# Minibinder variants against a Streptomyces STAS domain-containing protein

The target is a STAS domain-containing protein from Streptomyces.

Target sequence: MSSGGCGGLLRVDPKTPKALVIAGRVTRPDVPALCAELESLLYDPEGRARDPDVGVDCDVGGVVHVDLILVEAIARLGLVTRRAGRGRLRLRNVPPELRNLLHMVGLADAVNLREQG

Starting binder sequence: SDEEELERILKGMSPEAKRRIRRIFRRYARRATRRERQKQLDIIAFAGMEARRTGEDPADVVEEFLLLLD

This is the structural model for those sequences.
């Protein structure tokens, strides 16, 4: 039994963006783990880049603590995204405190926060 | 001035790192508005802090982080 007795097989829609979800408090050891999780969305297990037509979003609406460690995580995730040939990291559900901190460190444009100005 | 702010950020870096970061900043700043130059300086400062924490070459981190503006 290849599926372990699950109730069904879910078909992944190739046009639906995948999401990296960041929630809770991000600590310094979490940063490499988040980057590795993003890499798994961007590359297959053999290390080949997945189809770039399927975008990847980073949902940060669940964070409960906004600090410079979180900003570092976002900068590093942005670099992973660019290295994979996917352009800018797309953030979703950005709390106001994080939006402000991203502006203060000069990263707002890097993650497409242009609507706030 | 932007140059005074950059020199404050560079304090304590090796002469080679300073030369590289000055060259990188001049390249980005040539076509930048005042607001864009301030964003570049903010990123350079953040990258310098990060490099100090990780032990990476600060010019390398600056060059990488400024790619986020491209």
């Amino acid at each position: 039994m290849s599926s372990g007795g699950c109730g069904g097989l879910l078909r992944v829609d190739p046009k639906t963006p995948k999401a990296l979800v960041i929630a809770g408090r991000v600590t310094r050891p979490d940063v490499p783990a988040l980057c590795a999780e993003l890499e798994s969305l961007l590359y297959d297990p053999e290390g080949r880049a997945r189809d770039p037509d399927v975008g990847v979003d980073c949902d940060v609406g669940g964070v409960v603590h906004v600090d410079l460690i979180l900003v570092e995580a976002i900068a590093r995730l942005g670099l992973v995204t660019r290295r994979a040939g996917r352009g800018r990291l797309r953030l979703r559900n950005v709390p106001p405190e994080l939006r402000n901190l991203l502006h203060m460190v000069g990263l707002a444009d890097a993650v497409n926060l242009r609507e706030q100005g | 001035s932007d140059e005074e702010e950059l020199e404050r950020i560079l304090k304590g870096m090796s002469p080679e790192a300073k030369r590289r970061i000055r060259r990188i900043f001049r390249r980005y700043a040539r076509r930048a508005t005042r607001r864009e130059r301030q964003k570049q300086l903010d990123i350079i400062a953040f990258a310098g802090m990060e490099a100090r924490r990780t032990g990476e070459d600060p010019a390398d981190v600056v060059e990488e982080f400024l790619l986020l503006l491209d």

However plausible they seem, the structures and binding effects described here are predictions, not measurements.

1. The first design mutates the starting binder from F to S at position 65, in helix 4, where the phenyl ring rests against target residues A75, R76 and L79. The mutation is predicted to impair binding severely. The model cannot place the serine variant on the target with confidence. A small polar side chain probably leaves bare the nonpolar surface that the ring covers. The starting binder remains the running best.

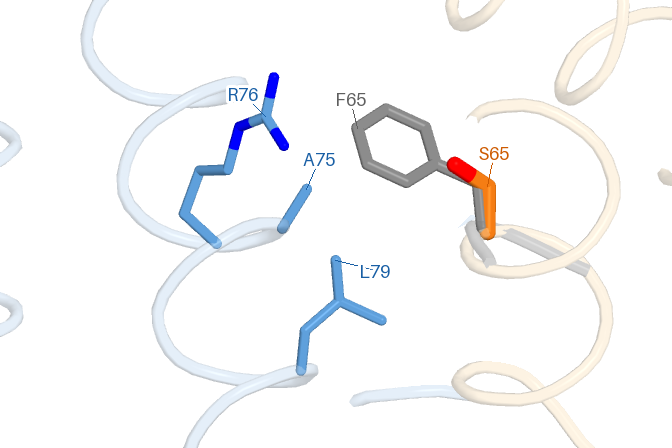
F to S at position 65, laid onto the earlier design's pose, with the old side chain in gray, the new one in orange and target residues A75, R76 and L79 in blue. Each close-up shows one of several predicted models, with close polar atoms joined by dashes; the text follows the consensus of the predictions, so the two can differ.

2. Also in helix 4, the mutation is L to V at position 68. This binder leucine nestles among target A75, G78, L79 and L107, and its backbone hydrogen-bonds to target R82. By the model, the design is far less likely to bind than the running best, and no reliable complex emerges. Valine is hydrophobic but shorter, which suggests that the starting interface depends on leucine's reach.

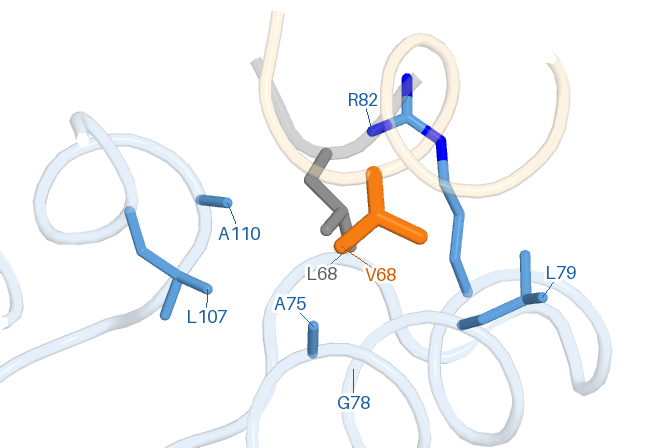
L to V at position 68, with target A75, G78, L79, R82, L107 and A110.

3. The neighboring residue changes from L to V at position 67, where leucine makes a backbone hydrogen bond to target R82. Predicted binding is about the same, so the mutation is not kept. Valine lies against R82 in place of that bond, and binder K39 loses its contact with target G106. Trading one R82 contact for another appears to matter little.

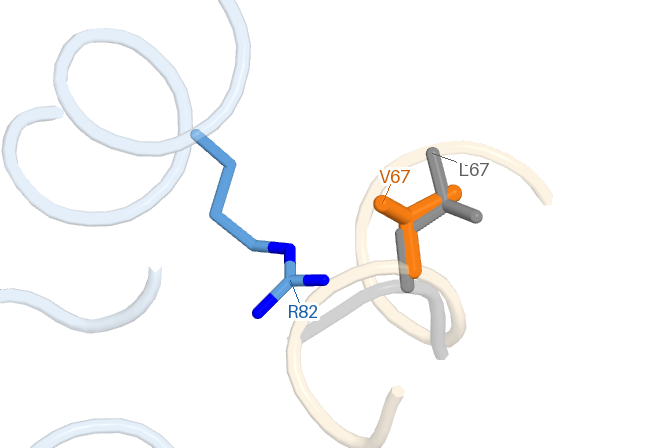
L to V at position 67, beside target R82.

4. This design carries L to F at position 68, replacing the leucine that meets target A75, G78, L79 and L107 with an aromatic residue. It is expected to be a much weaker binder than the running best. The model finds no convincing way to dock it. The rigid ring may be too bulky for the site, so hydrophobic character alone does not seem to be enough.

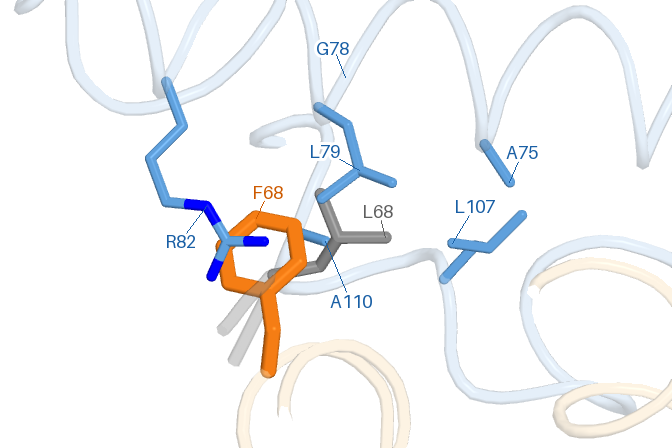
L to F at position 68, among target A75, G78, L79, R82, L107 and A110.

5. At the binder's C-terminus, the mutation is D to N at position 70, a loop residue whose backbone hydrogen-bonds to target R88. The design is about as likely to bind as the running best, by the model, and is not carried forward. The backbone bond moves to target R82, and binder F46 gains contact with target L107. Meanwhile binder K39 parts from target G106, and binder E50 loses its salt bridge to target R76. These shifts may roughly cancel.

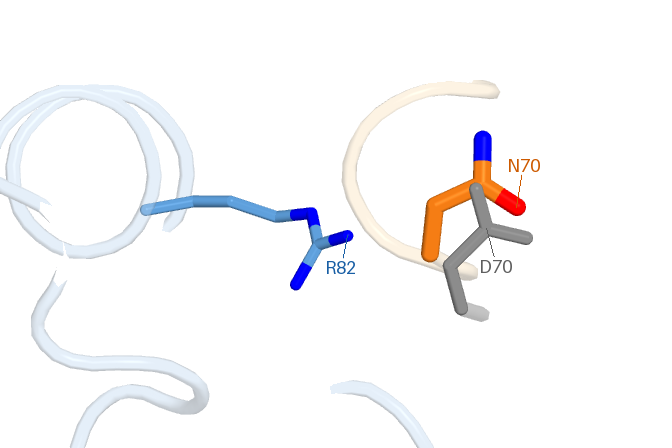
D to N at position 70, with target R82.

6. The mutation L to D at position 68 puts a carboxylate where leucine contacts target A75, G78, L79 and L107. A large loss of binding is predicted, and the running best stands. No dependable bound structure is obtained. Aspartate would probably have to shed water to enter this largely nonpolar site, a costly step for a charged group.

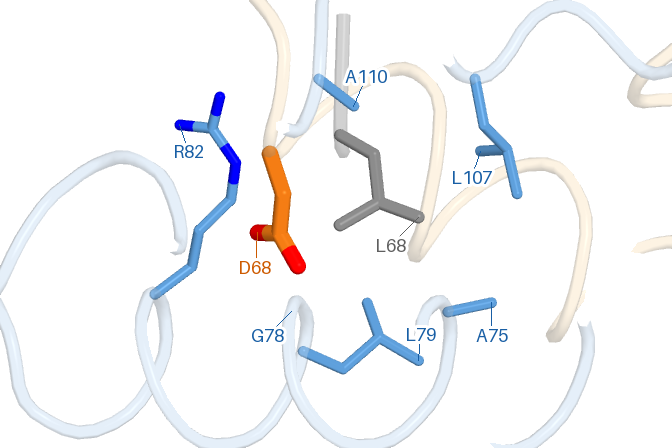
L to D at position 68, overlaid on the earlier design's pose, with target A75, G78, L79, R82, L107 and A110.

7. With L to A at position 68, the side chain that reaches target A75, G78, L79 and L107 is cut back to a methyl group. The model rates this design far less likely to bind than the running best and leaves its placement uncertain. Alanine suits helices well, so lost hydrophobic contact is a likelier cause than damage to helix 4.

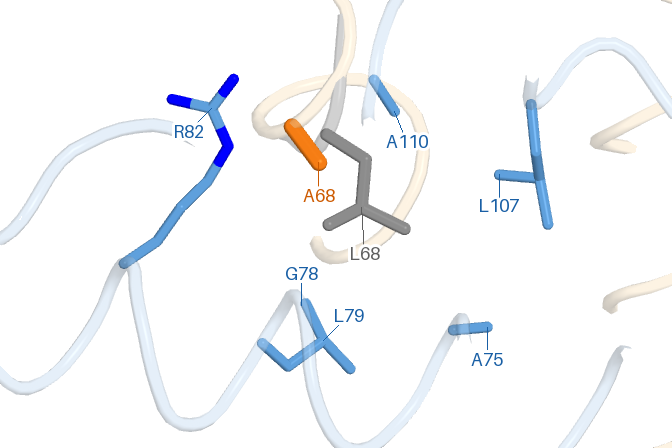
L to A at position 68, set on the earlier design's pose, with target A75, G78, L79, R82, L107 and A110.

8. In helix 3, D to K at position 42 reverses the charge of a residue that leans on target V105. This is predicted to improve binding greatly, and the design becomes the running best. Lysine touches both V105 and G106 of the target, while binder K39 gives up its contact with G106. The longer aliphatic chain probably covers this patch better. A positive charge may also suit the neighborhood of target D109, although K42 forms no salt bridge.

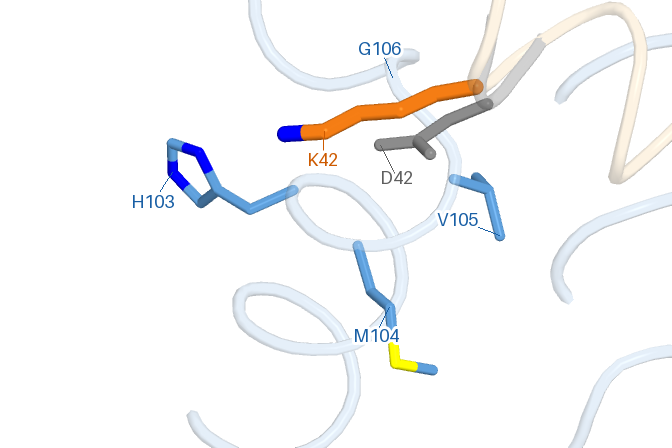
D to K at position 42, with target H103, M104, V105 and G106.

9. On the design with K42, the mutation is F to N at position 46. This helix 3 ring spans target V71, E72, V105 and L107. The result is expected to be a far weaker binder, and the model settles on no clear binding mode. Asparagine is presumably too small and polar to bridge these two stretches of the target as the ring does. F46 stays.

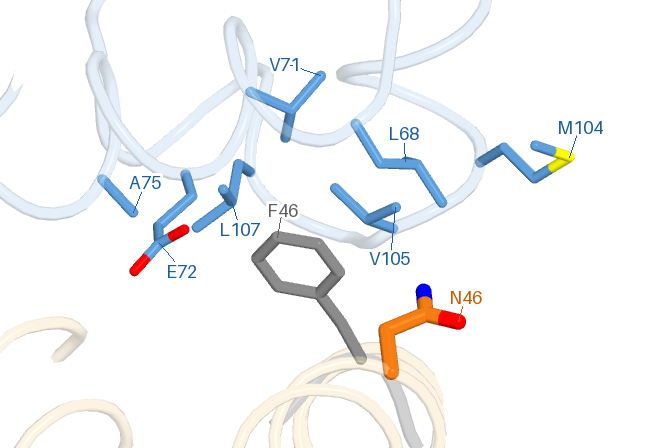
F to N at position 46, laid onto the earlier design's pose, with target L68, V71, E72, A75, M104, V105 and L107.

10. The mutation K to Y at position 39 replaces a helix 3 lysine that forms a salt bridge with target D109. By the model, binding becomes much less likely, so the lysine is retained. The predicted complex is too uncertain to read contacts from. Loss of the charge pair is a plausible cause, though the bulk of tyrosine could also contribute.

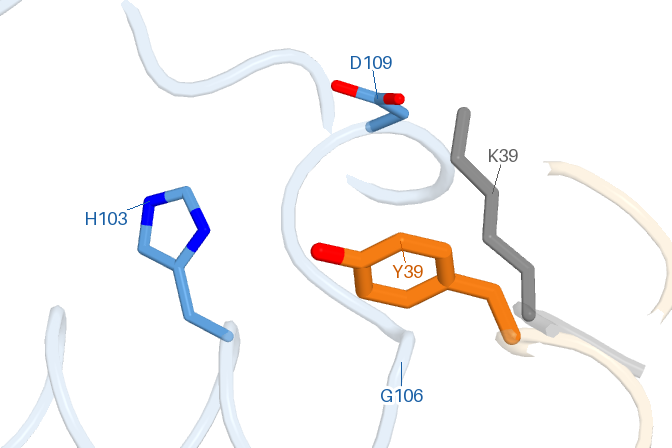
K to Y at position 39, overlaid on the earlier design's pose, with target H103, G106 and D109.

11. This design has I to V at position 43, removing one carbon from a helix 3 side chain that sits against target G106 and L107. It is expected to be a much stronger binder and becomes the running best, now carrying K42 and V43. Valine keeps both contacts, and its backbone hydrogen-bonds to the backbone of target V105. The smaller side chain may let the helix seat more comfortably. Isoleucine makes the same bond in the starting binder, however, so the bond is not unique to valine and may not explain the whole gain.

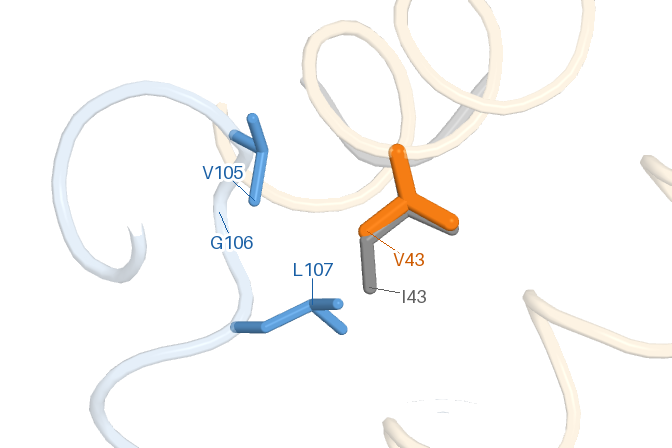
I to V at position 43, against target V105, G106 and L107.

12. The mutation is F to I at position 46, whose ring in the running best contacts the target's L68, V71, E72, V105 and L107. It is predicted to impair binding sharply and is dropped. The model offers no trustworthy arrangement of the two proteins. Isoleucine is nonpolar, yet like asparagine it fares poorly, which points to a need for the broad, flat shape of the ring.

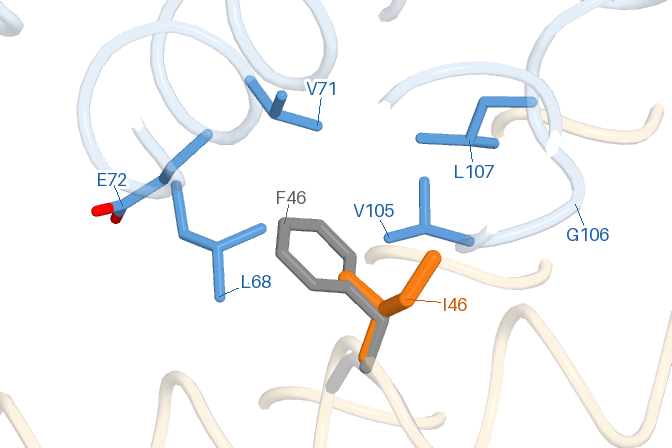
F to I at position 46, set on the earlier design's pose, with target L68, V71, E72, V105, G106 and L107.

13. Back in helix 4, L to Q at position 68 substitutes an amide for the leucine lying against target A75, G78, L79 and L107. The design is far less likely to bind than the running best, by the model. Glutamine hydrogen-bonds to the backbone of target A75, touches target G78, R82 and A110, and keeps the backbone bond to R82. It no longer meets L79 or L107, and the added hydrogen bond apparently does not repay placing a polar group in this nonpolar site.

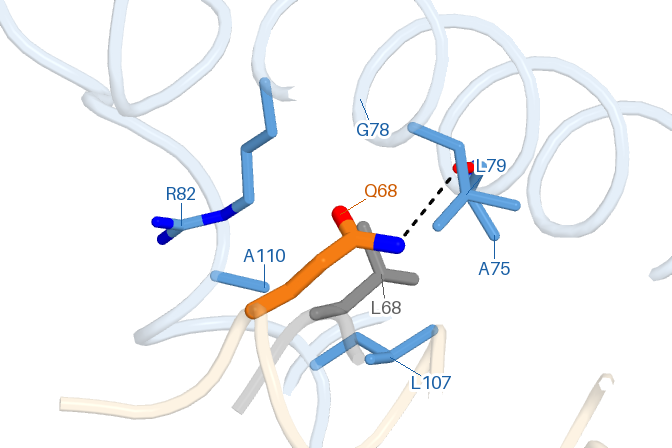
L to Q at position 68, with target A75, G78, L79, R82, L107 and A110.

14. The adjacent residue changes from L to Y at position 69, where leucine only grazes target G106. A much weaker binder is expected, and the running best is unchanged. Tyrosine hydrogen-bonds to the backbone of G106 and lies against target D109 and A110, but binder V43 and L68 both lose touch with target L107. The large ring seems to gain its contacts at the edge by disturbing more valuable packing in the center.

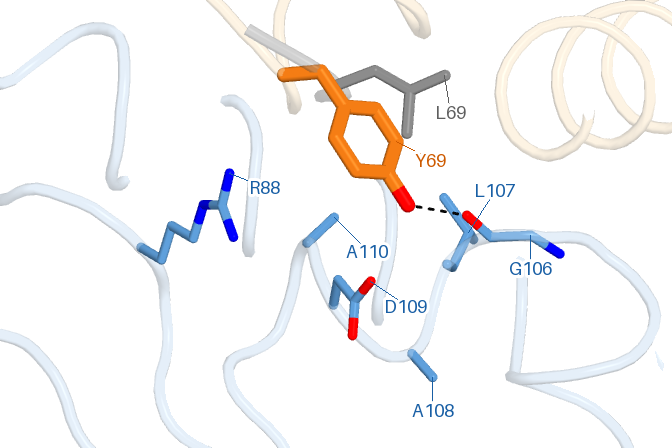
L to Y at position 69, with target R88, G106, L107, A108, D109 and A110.

15. With F to I at position 65, a branched aliphatic side chain replaces the ring that covers target A75, R76 and L79. The mutation is predicted to impair binding heavily and is not kept. Isoleucine makes only glancing contact with target A75, L79 and L107. Taken with the serine design, this suggests that the position needs the size and reach of phenylalanine as well as its hydrophobicity.

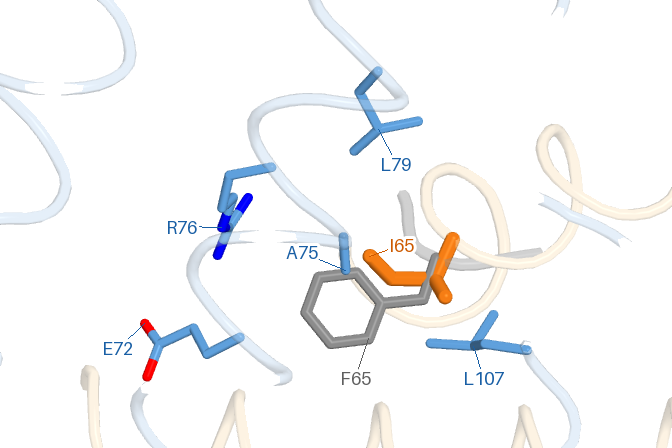
F to I at position 65, with target E72, A75, R76, L79 and L107.

16. In helix 3, the mutation is E to V at position 50. The glutamate rests against target E72, bringing two negative charges close together. By the model, this design is more likely to bind, and it becomes the running best, with K42, V43 and V50. Valine preserves the contact with E72 without the charge, so relief of repulsion is the likely reason. The salt bridge that E50 makes with target R76 in the starting binder is already absent before this mutation.

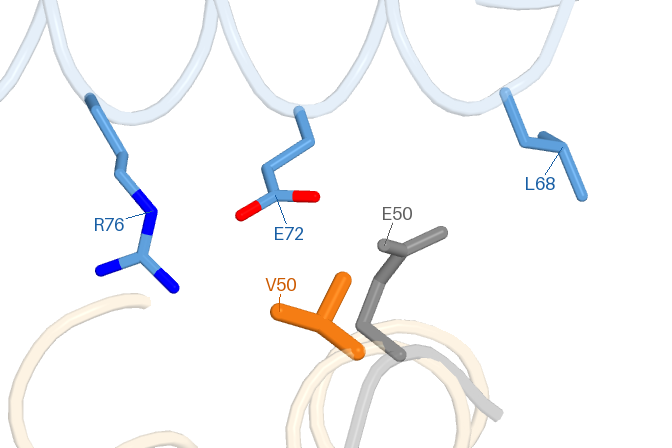
E to V at position 50, with the target's L68, E72 and R76.

17. The mutation L to G at position 68 removes the side chain that touches target A75, G78, L79 and L107. The design is expected to be a weaker binder and is set aside. Glycine only brushes target R82 and A110, while binder R53 gains contact with target R28 and binder E64 with target L79. The predicted loss is smaller than for the earlier mutations here. The new contacts and the altered helix 3 may cushion it, but those mutations are made in different backgrounds, so the residues cannot be ranked directly.

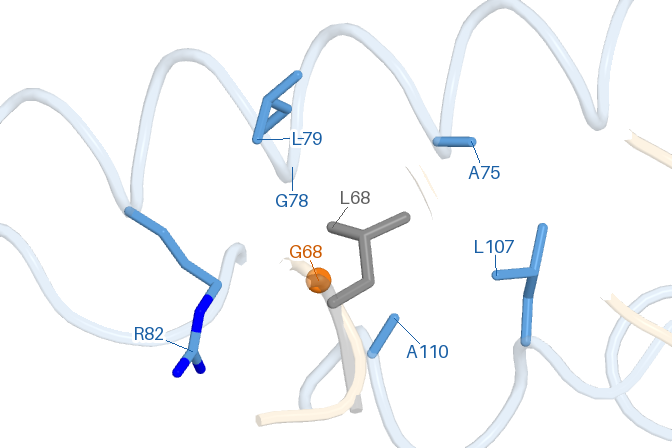
L to G at position 68, with target A75, G78, L79, R82, L107 and A110.

18. This design carries T to D at position 54, a helix 3 residue at the very edge of contact with target R28, E72 and R76. Predicted binding hardly changes, and the running best keeps its threonine. Aspartate forms salt bridges with both arginines but also comes close to the negative E72. That repulsion, along with the cost of stripping water from the charges, may offset the attraction.

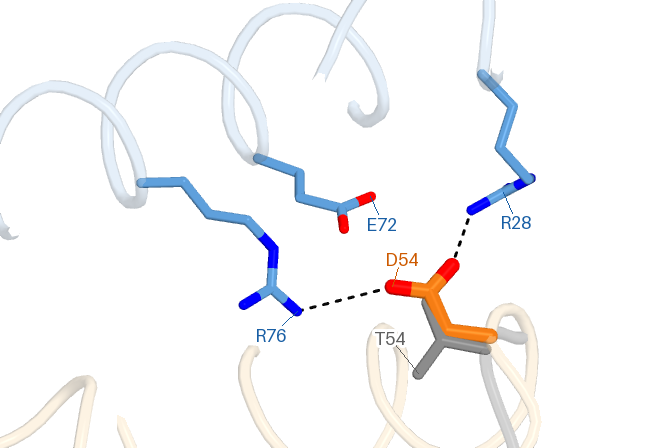
T to D at position 54, near target R28, E72 and R76.

19. The mutation L to V at position 68 is now made alongside K42, V43 and V50, again replacing the leucine that contacts target A75, G78, L79 and L107. By the model, the design is about as likely to bind as the running best, which stays in place. Valine touches G78 and L79 and retains the backbone bond to target R82. Binder E64 gains contact with L79 as binder F65 loses it. The same mutation is very costly in design 2, so the changes in helix 3 may together make the interface less reliant on this leucine.

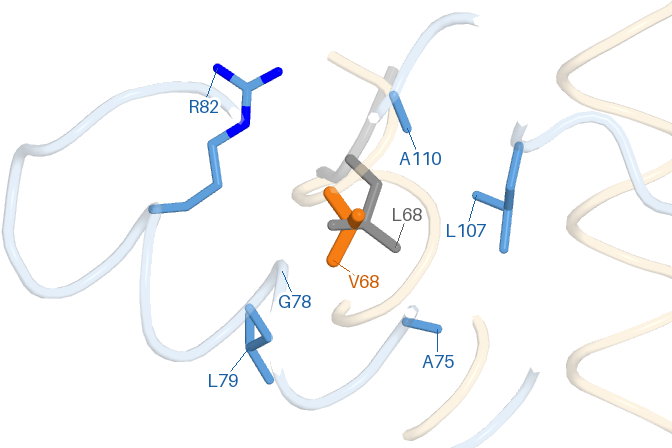
L to V at position 68, among target A75, G78, L79, R82, L107 and A110.

The best design overall is design 16, which combines D to K at position 42, I to V at position 43 and E to V at position 50. It is expected to be a far stronger binder than the starting sequence, and its interface is modelled with confidence.

Final binder sequence: SDEEELERILKGMSPEAKRRIRRIFRRYARRATRRERQKQLKVIAFAGMVARRTGEDPADVVEEFLLLLD

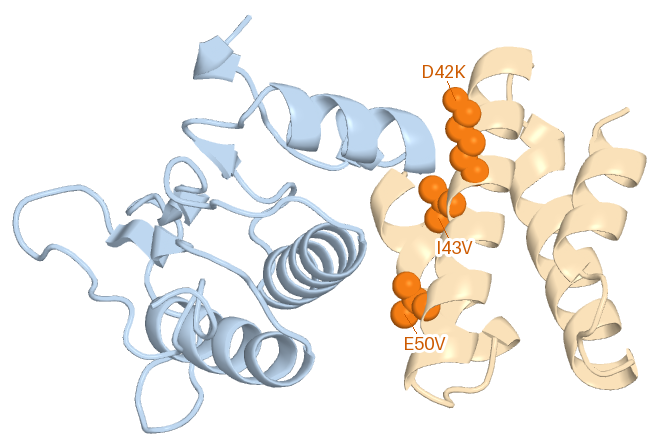
The whole final complex, with the target in pale blue, the binder in pale orange and the side chains that differ from the start as orange spheres.

Against this target, the predictions favor a binder that covers the nonpolar surface around target V71, A75, L79, V105 and L107 with closely fitting hydrophobic side chains. Binder F46 and F65 appear to carry much of the interface, and at neither does isoleucine or a small polar residue stand in for the ring. Binder position 68 favors leucine, with valine matching it only in the design that has all three helix 3 mutations. Phenylalanine, aspartate, glutamine, alanine and glycine are each predicted to impair binding there.

Along helix 3, the predictions favor lysine at position 39 to pair with target D109, lysine over aspartate at 42, a compact valine at 43 against target G106 and L107, and an uncharged valine at 50 beside target E72. The mutations tried at binder positions 54, 67 and 70 make little predicted difference. The features to avoid are an acidic side chain near target E72 with no compensating salt bridge, and new hydrogen bonds that come at the expense of packing on target L107, as with glutamine at binder position 68 or tyrosine at 69.